# Reading a nanobody interface on a pyrimidine/purine nucleoside phosphorylase

An arginine stands out on this target, a positive charge on a strand surface rich in aromatic and aliphatic side chains. The protein is a pyrimidine/purine nucleoside phosphorylase from Gallionella sp., and the binder is a 118-residue nanobody.

Target sequence: MSDKFENVSVGKIANVFFDGKCVSHSVYFADGTRKTCGVIMPNSQLNFEVGVPELMEITGGTCQVKIKGESAFKTYTAGTSFKVAENSSFDIHAGADAVNYVCSFG

Starting nanobody: QVQLQESGGGLVQAGGSLRLSCAASGYIDEDYIMGWYRQAPGKEREFVAAIDDLGRRFYADSVKGRFTISRDNAKNTVYLQMNSLKPEDTAVYYCAAGTITNGEGDYWGQGTQVTVSS

The predicted pose of the binder on its target:
């Protein structure tokens, strides 16, 4: 996974969720697709209610994730990813280090 | 510019349900988040729920599991289904749209009263 996007537009105003525990910027590609590039702050336990399907790619740090319908949390580190089905949800727990991610939609 | 119009407020008994609607007119940026805030007399306005244009949903802890936010993108309308209402839910409910930045929206409706009697 490249550590840079090239030839993209970036939304200047951040998306701030969970009282600042999750922050992202939208990234717009030439083909019209949008991704978000974000961070989950250390020591955060967050629940995301998903609309369209998502691919969550972890680009930094380590987190524990439990997707709705699964029995247990699983560990994800930089270079790993998980998919979340339409209208599903996931719990994501960040430990001592911030978790960096890229989220793709659809 | 965007104008937001809330509807669906009213008086309901504890344990009951209400459905709020917020219709947006005018231009909505494709990555705007729409949502609901509420304010009870003598209290600060507080976040209730939000939904983005891709359907991600966010809830305050006090309403999670009881309220459901949804969005009809074709109509630029968001809905708040409020179930298992408690007297503590009594407030003026405001629709908001824009980037969510710690309780600020770019656009606000005039509010709709929700009163939950015990």
């Amino acid at each position: 996974m490249s550590d840079k996007f090239e030839n993209v537009s970036v939304g200047k105003i951040a998306n701030v969720f969970f009282d600042g525990k999750c922050v992202s910027h939208s990234v717009y590609f030439a083909d019209g697709t949008r991704k978000t590039c974000g961070v989950i702050m250390p020591n955060s336990q967050l629940n995301f209610e998903v609309g369209v399907p998502e691919l969550m790619e972890i680009t930094g740090g380590t987190c524990q994730v439990k997707i709705k319908g699964e029995s247990a949390f699983k560990t994800y580190t930089a270079g790993t990813s998980f998919k979340v089905a339409e209208n599903s949800s996931f719990d994501i727990h960040a430990g001592a280090d911030a978790v960096n991610y890229v989220c793709s939609f659809g | 510019q965007v104008q937001l119009q809330e509807s669906g407020g009213g008086l309901v008994q504890a344990g009951g349900s209400l459905r709020l609607s917020c219709a947006a007119s005018g231009y909505i940026d494709e990555d705007y988040i729409m949502g609901w805030y509420r304010q009870a007399p003598g209290k600060e306005r507080e976040f209730v729920a939000a939904i983005d244009d891709l359907g991600r949903r966010f809830y305050a802890d006090s309403v999670k599991g009881r309220f459901t936010i949804s969005r009809d993108n074709a109509k630029n309308t968001v809905y708040l289904q409020m179930n298992s209402l408690k007297p503590e839910d009594t407030a003026v409910y405001y629709c908001a749209a824009g980037t969510i930045t710690n309780g600020e929206g770019d656009y606000w409706g005039q509010g709709t009263q929700v009163t939950v009697s015990s």

Every structure here, and every gain, loss or lack of change, is a computed estimate and not a measurement. Numbering runs sequentially along each chain, without an antibody numbering scheme.

That arginine is the target's R34, which initially meets binder residues D31, D53 and L54. The binder's CDR2 loop also reaches target phenylalanines F17, F18, F48 and F105 and glutamates E49 and E54. Each mutant changes one binder residue in the template, the best design so far.

## F58I

Binder F58, in CDR2, rests against target F17, F18 and F48. What happens to affinity when F58I is introduced?

Prediction: Affinity rises, and this mutant becomes the template.

Isoleucine reaches the same phenylalanines, and binder I33 gains contact with target N15. A smaller, branched hydrophobe may fit this aromatic patch more comfortably than another ring.

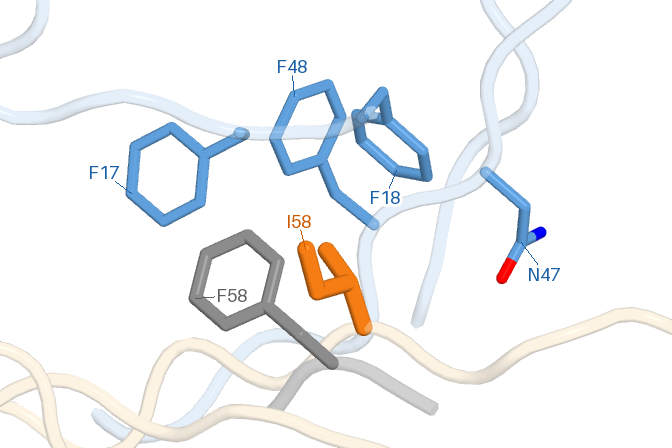
F58I beside target F17, F18, N47 and F48, with the old side chain gray, the new one orange and target residues blue. In every panel, a dashed line is a polar contact in that particular model; the text follows the consensus of the predictions, so the two can differ.

## E104R

Binder E104, in CDR3, has no lasting contact with the target. Does the charge reversal E104R affect binding?

Prediction: It doesn't appear to, and the template stays.

Arginine finds no steady partner either, which probably explains the tolerance. Elsewhere, binder N102 gains contact with target V16, while binder D31 loses its salt bridge to R34.

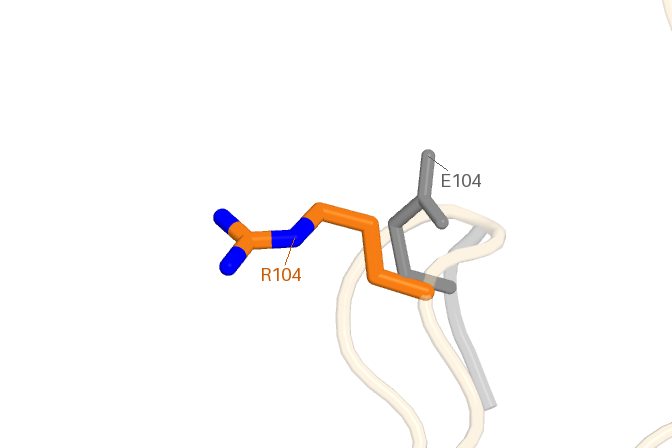
E104R, with the old binder laid onto the new pose and no target residue near enough to draw.

## R57Y

Binder R57, in CDR2, lies against target E49, pairs with it backbone to backbone and hydrogen-bonds to the backbone of V50. Is the interaction likely to be reinforced by R57Y?

Prediction: No, it is likely to be badly undermined.

The mutant cannot be placed reliably on the target, so its contacts are unknown. A neutral ring is plausibly a poor substitute for a flexible positive side chain beside a glutamate.

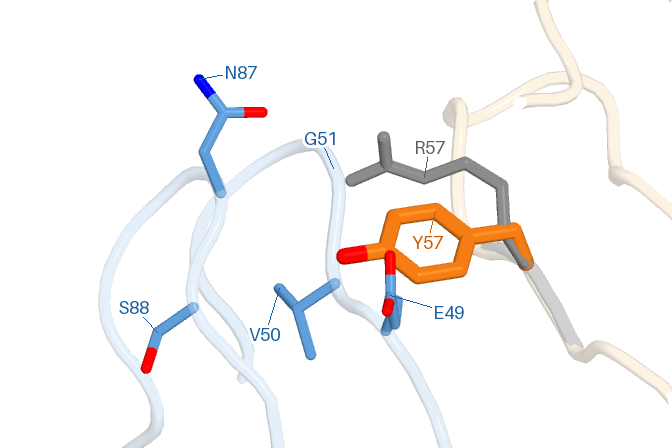
R57Y laid onto the earlier design's pose, near target E49, V50 and G51.

## L54F

Binder L54, in CDR2, touches target R34 and F105 and shares a backbone hydrogen bond with V52. Is the L54F mutant worse at binding than the template?

Prediction: No, it is better, and it becomes the template.

Phenylalanine keeps those contacts and also presses against V52, while binder framework residue K64 settles against target N47. The broad ring probably fills this space better, and aromatic faces generally pair well with arginine.

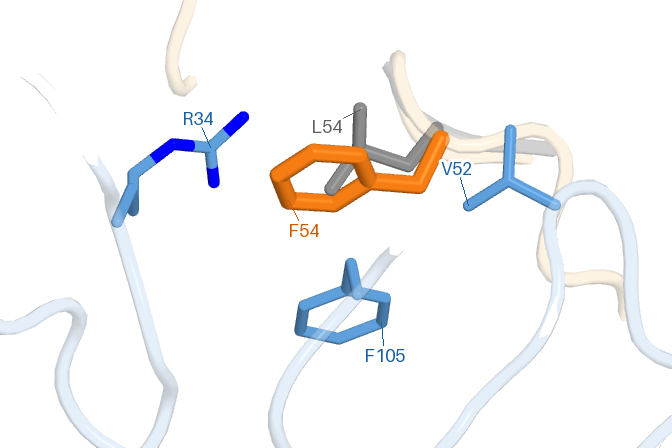
L54F among target R34, V52 and F105.

## I100L

Binder I100, in CDR3, only grazes target V16. Does I100L leave binding intact?

Prediction: Yes, and it improves it, so L100 is carried forward.

Leucine also just brushes V16, but its neighbour T101 gains a hydrogen bond to the backbone of target A14. Moving the side-chain branch away from the main chain may let the loop settle differently.

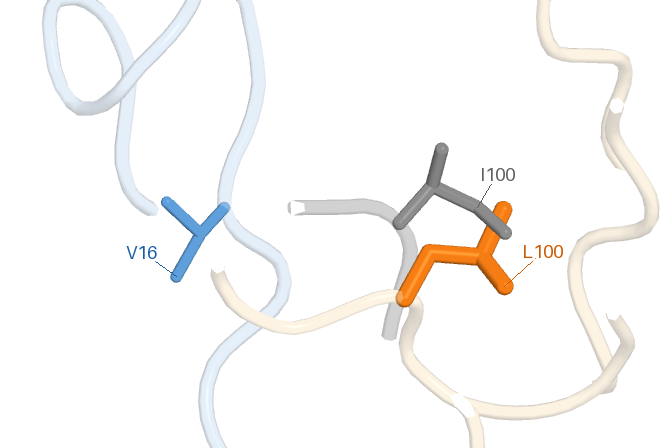
I100L next to target V16.

## F54Y

Binder F54 sits against target R34, V52 and F105, with a backbone bond to V52. What's the verdict on F54Y, which adds a hydroxyl?

Prediction: Unfavourable, with weaker binding.

Tyrosine keeps all these contacts, so they do not explain the decline, although binder T101 loses its bond to target A14. The hydroxyl may be awkward to accommodate among hydrophobic neighbours.

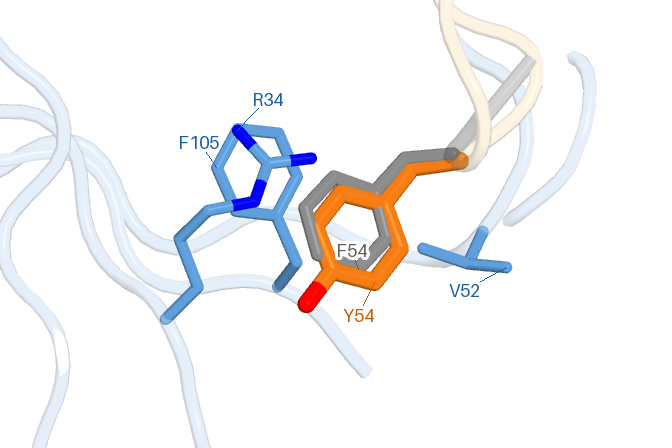
F54Y with target R34, V52 and F105.

## F54L

The template still has the F54 ring against target R34, V52 and F105. What happens to affinity when F54L restores the starting residue, now alongside L100?

Prediction: Affinity falls.

Leucine retains V52, F105 and the backbone bond but no longer touches R34. This agrees with the earlier comparison and suggests that the ring's coverage matters.

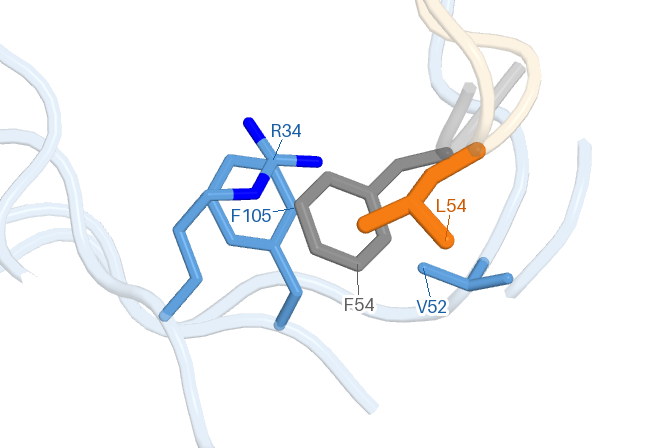
F54L beside target R34, V52 and F105.

## T101F

Binder T101, in CDR3, touches target V16 and hydrogen-bonds to the backbone of A14. Does T101F affect how the nanobody binds?

Prediction: It seems to, as binding weakens sharply.

Phenylalanine touches V16 and reaches F17, but the A14 bond disappears, as does the salt bridge between binder R57 and target E49. Added hydrophobic contact apparently cannot make up for losing a small hydrogen-bonding group, and the bulk may disturb the fit.

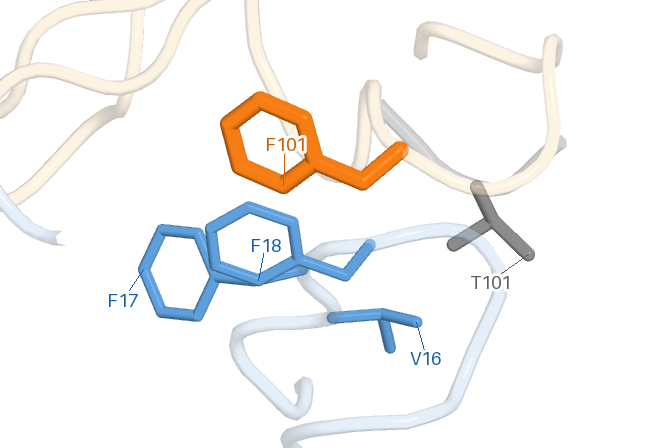
T101F near target V16, F17 and F18, with the old binder laid onto the new pose.

## R56H

Binder R56, in CDR2, lies along target F48 and forms a salt bridge with target E54. Is the interaction likely to be reinforced by R56H?

Prediction: No, it is likely to be severely undermined.

No trustworthy bound arrangement emerges. Histidine is shorter and mostly uncharged at neutral pH, so it probably cannot both cover the phenylalanine and pair with the glutamate.

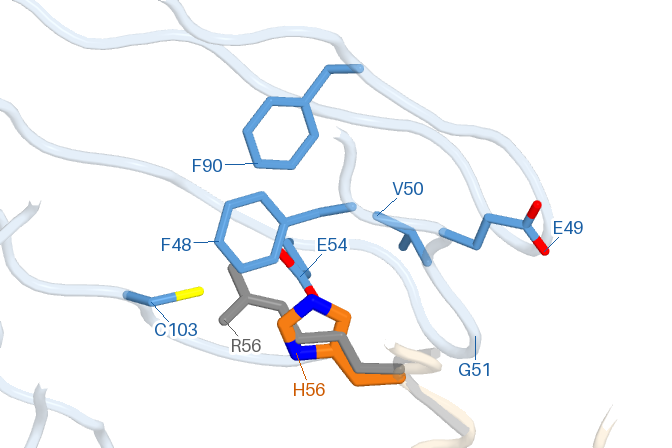
R56H in the region of target F48, E49, V50 and E54.

## R57E

In the current template, binder R57 meets target E49 through packing, a backbone hydrogen bond and a salt bridge. Is the R57E mutant worse at binding than the template?

Prediction: Yes, it is far worse.

Its position on the target is too uncertain to read contacts from. A likely cause is that the mutation replaces an attraction to E49 with repulsion between like charges.

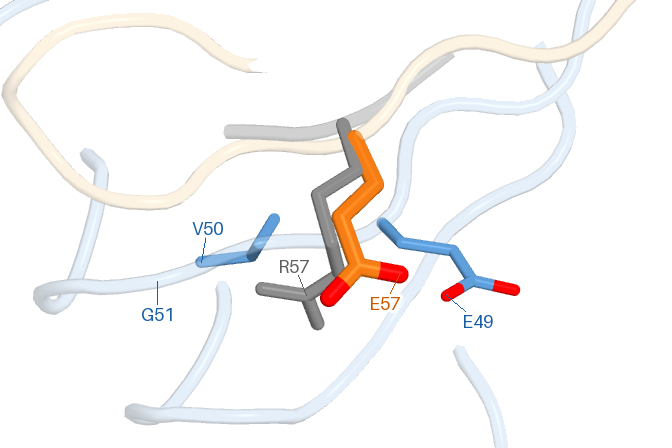
R57E laid onto the earlier design's pose, beside target E49, V50 and G51.

## F54M

Binder F54 spans target R34, V52 and F105. Does F54M, which offers a flexible hydrophobic chain, leave binding intact?

Prediction: No, it impairs binding.

Like leucine, methionine keeps V52, F105 and the backbone bond but misses R34. Binder T101 also loses its bond to target A14. Hydrophobicity alone seems insufficient to replace the flat ring.

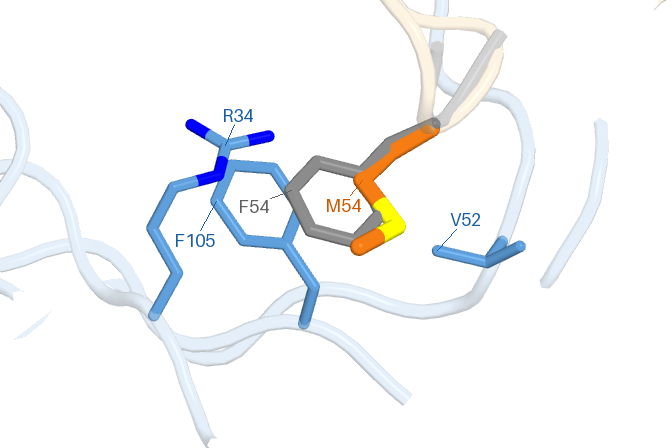
F54M among target R34, V52 and F105.

## I33A

Binder I33, in CDR1, nestles against target N15 and F17. What's the verdict on I33A?

Prediction: Unfavourable, as binding weakens.

Alanine makes no persistent target contact, and the bond from binder T101 to target A14 is lost. A lone methyl group is probably too short to reach the surface that isoleucine covers.

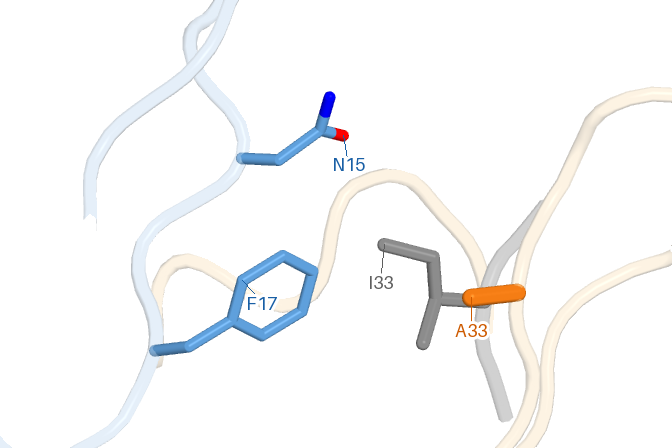
I33A facing target N15 and F17.

## D31L

Binder D31, in CDR1, touches target Y28 and R34, hydrogen-bonding to the tyrosine and forming a salt bridge with the arginine. What happens to affinity with D31L?

Prediction: Affinity falls steeply.

Leucine holds on to neither residue. Binder K64 also loses its packing against target N47, and T101 its bond to A14. Leucine is roughly the shape of aspartate, so the missing carboxylate is the likely cause.

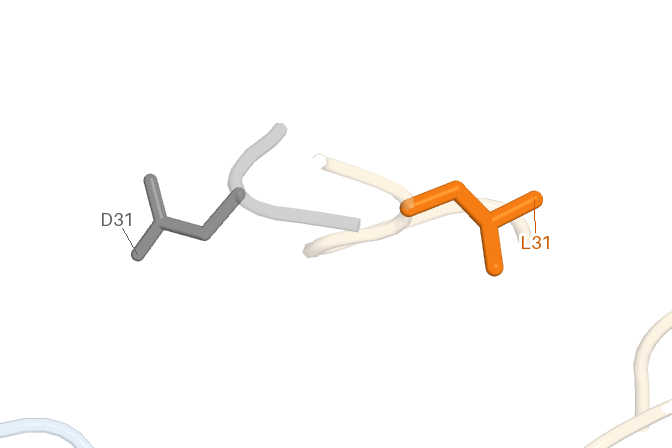
D31L, with the old binder laid onto the new pose and no target residue within drawing range.

## I33T

Binder I33 covers target N15 and F17 with a side chain that branches close to the backbone. Does I33T, which keeps that branching, affect binding?

Prediction: It seems to, with binding weakened.

Threonine, like alanine, has no stable contact, and the T101 bond to target A14 again disappears. Both results suggest a need for hydrophobic reach that branching alone does not supply.

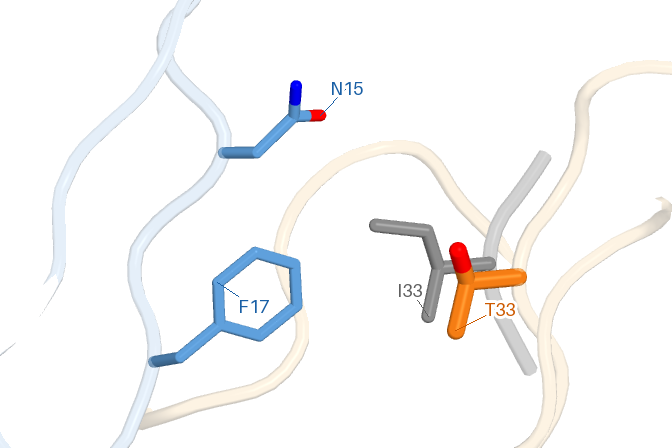
I33T opposite target N15 and F17.

## F54A

Binder F54 contacts target R34, V52 and F105 and bonds to the V52 backbone. Is the interaction likely to be reinforced by F54A?

Prediction: No, it is likely to be greatly undermined.

Alanine retains only F105 and the backbone bond. Binder D31 loses its packing and salt bridge with target R34, and binder R57 loses its salt bridge with E49. The side chain at 54 may therefore help seat the surrounding charge pairs.

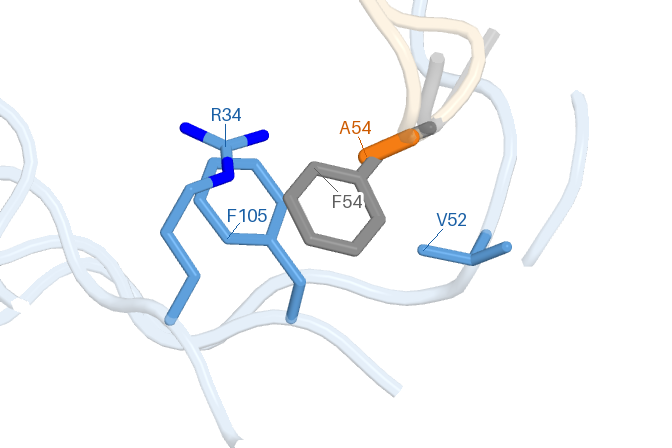
F54A with target R34, V52 and F105.

## T101K

Binder T101 rests on target V16 and bonds to the A14 backbone. Is the T101K mutant worse at binding than the template?

Prediction: Yes, it is worse.

Lysine keeps V16 but loses the hydrogen bond and gains no salt bridge. Phenylalanine loses the same bond, which suggests that threonine's short reach and hydroxyl suit this spot.

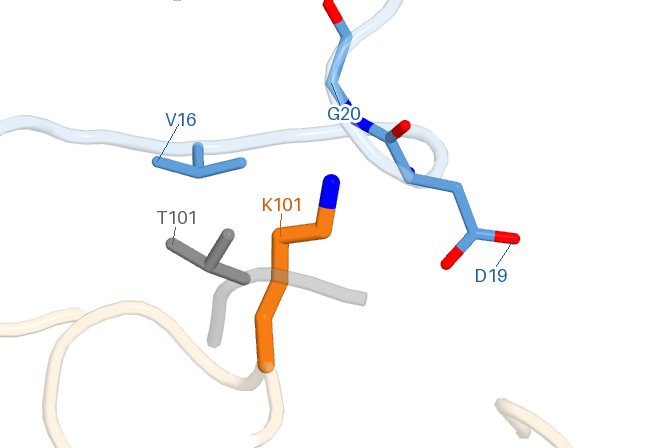
T101K near target V16, D19 and G20, with the old binder laid onto the new pose.

## R57H

Binder R57 lies against target E49, joined to it by a backbone bond and a salt bridge. Does R57H leave binding intact?

Prediction: No, it impairs binding severely.

Histidine preserves the packing and backbone bond but not the salt bridge, and binder K64 loses its packing against target N47. Taken with tyrosine and glutamate, this points to a need for a long, positive side chain.

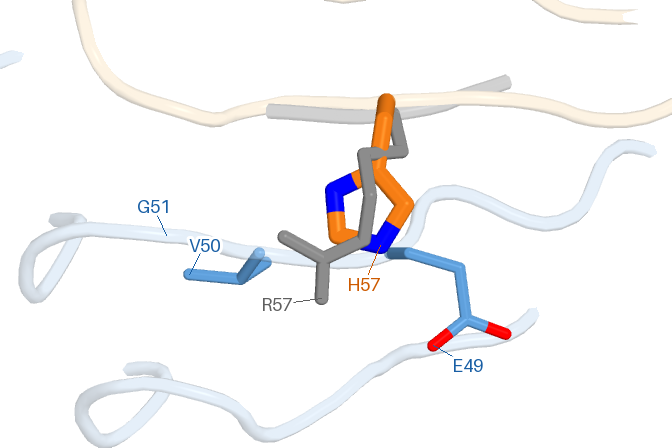
R57H alongside target E49, V50 and G51.

## D31F

Binder D31 makes a hydrogen bond to target Y28 and a salt bridge to R34. What's the verdict on D31F, which offers them an aromatic ring?

Prediction: Strongly unfavourable, with much weaker binding.

Phenylalanine forms no lasting contact, echoing leucine. Although a ring suits position 54 beside the same arginine, position 31 appears to need polar, negatively charged chemistry.

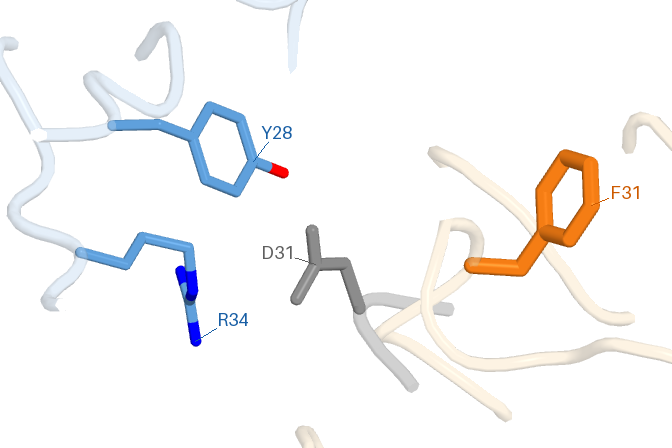
D31F near target Y28 and R34.

## T99R

Binder T99, in CDR3, touches only target I13. What happens to affinity when T99R is introduced?

Prediction: Affinity rises, and this mutant becomes the template.

Arginine keeps I13, lies against N15, and hydrogen-bonds to N15 and Y28, while its backbone pairs with that of V16. Its long stem and polar tip probably engage groups that threonine cannot reach.

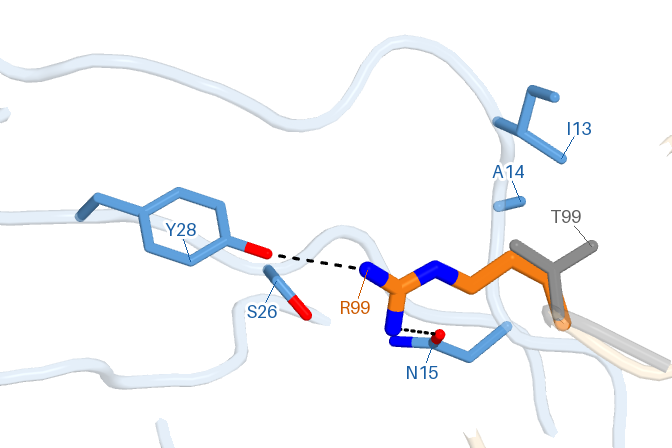
T99R among target I13, A14, N15, S26 and Y28.

## What this target wants from a binder

The best design overall carries F58I, L54F, I100L and T99R. It is predicted to bind far better than the starting nanobody, with a confidently modelled interface.

Final nanobody: QVQLQESGGGLVQAGGSLRLSCAASGYIDEDYIMGWYRQAPGKEREFVAAIDDFGRRIYADSVKGRFTISRDNAKNTVYLQMNSLKPEDTAVYYCAAGRLTNGEGDYWGQGTQVTVSS

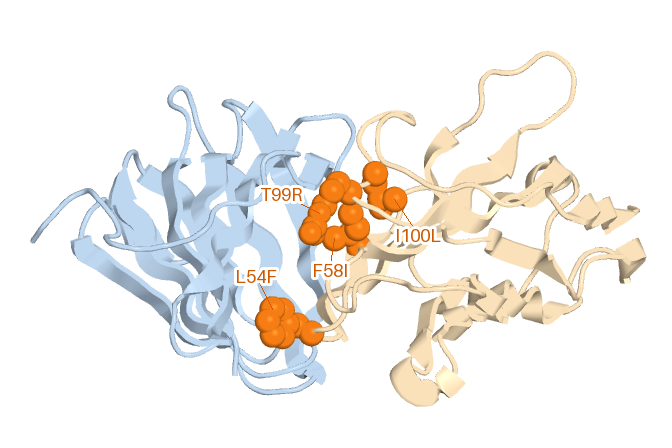
The whole final complex, with the target pale blue, the binder pale orange and side chains that differ from the start as orange spheres.

The predictions favour matching the target's charges. Keep binder D31 against target Y28 and R34, binder R56 against target F48 and E54, and binder R57 against E49. Every replacement tried at these positions is predicted to be very costly. Binder D53 also pairs with R34, and K64 with N47 and E49, though neither is tested by mutation.

They also favour hydrophobes of the appropriate size: phenylalanine at binder position 54 against R34, V52 and F105, isoleucine at 58 against F17, F18 and F48, and isoleucine at 33 against N15 and F17. In CDR3, they favour a long hydrogen-bonding arginine at 99, leucine at 100 and a small threonine at 101, while 104 tolerates a charge reversal.

The predictions argue against hydrophobes at 31, histidine at 56, neutral rings or a negative charge at 57, smaller side chains at 33, long or bulky ones at 101, and either removing the ring or adding a hydroxyl at 54.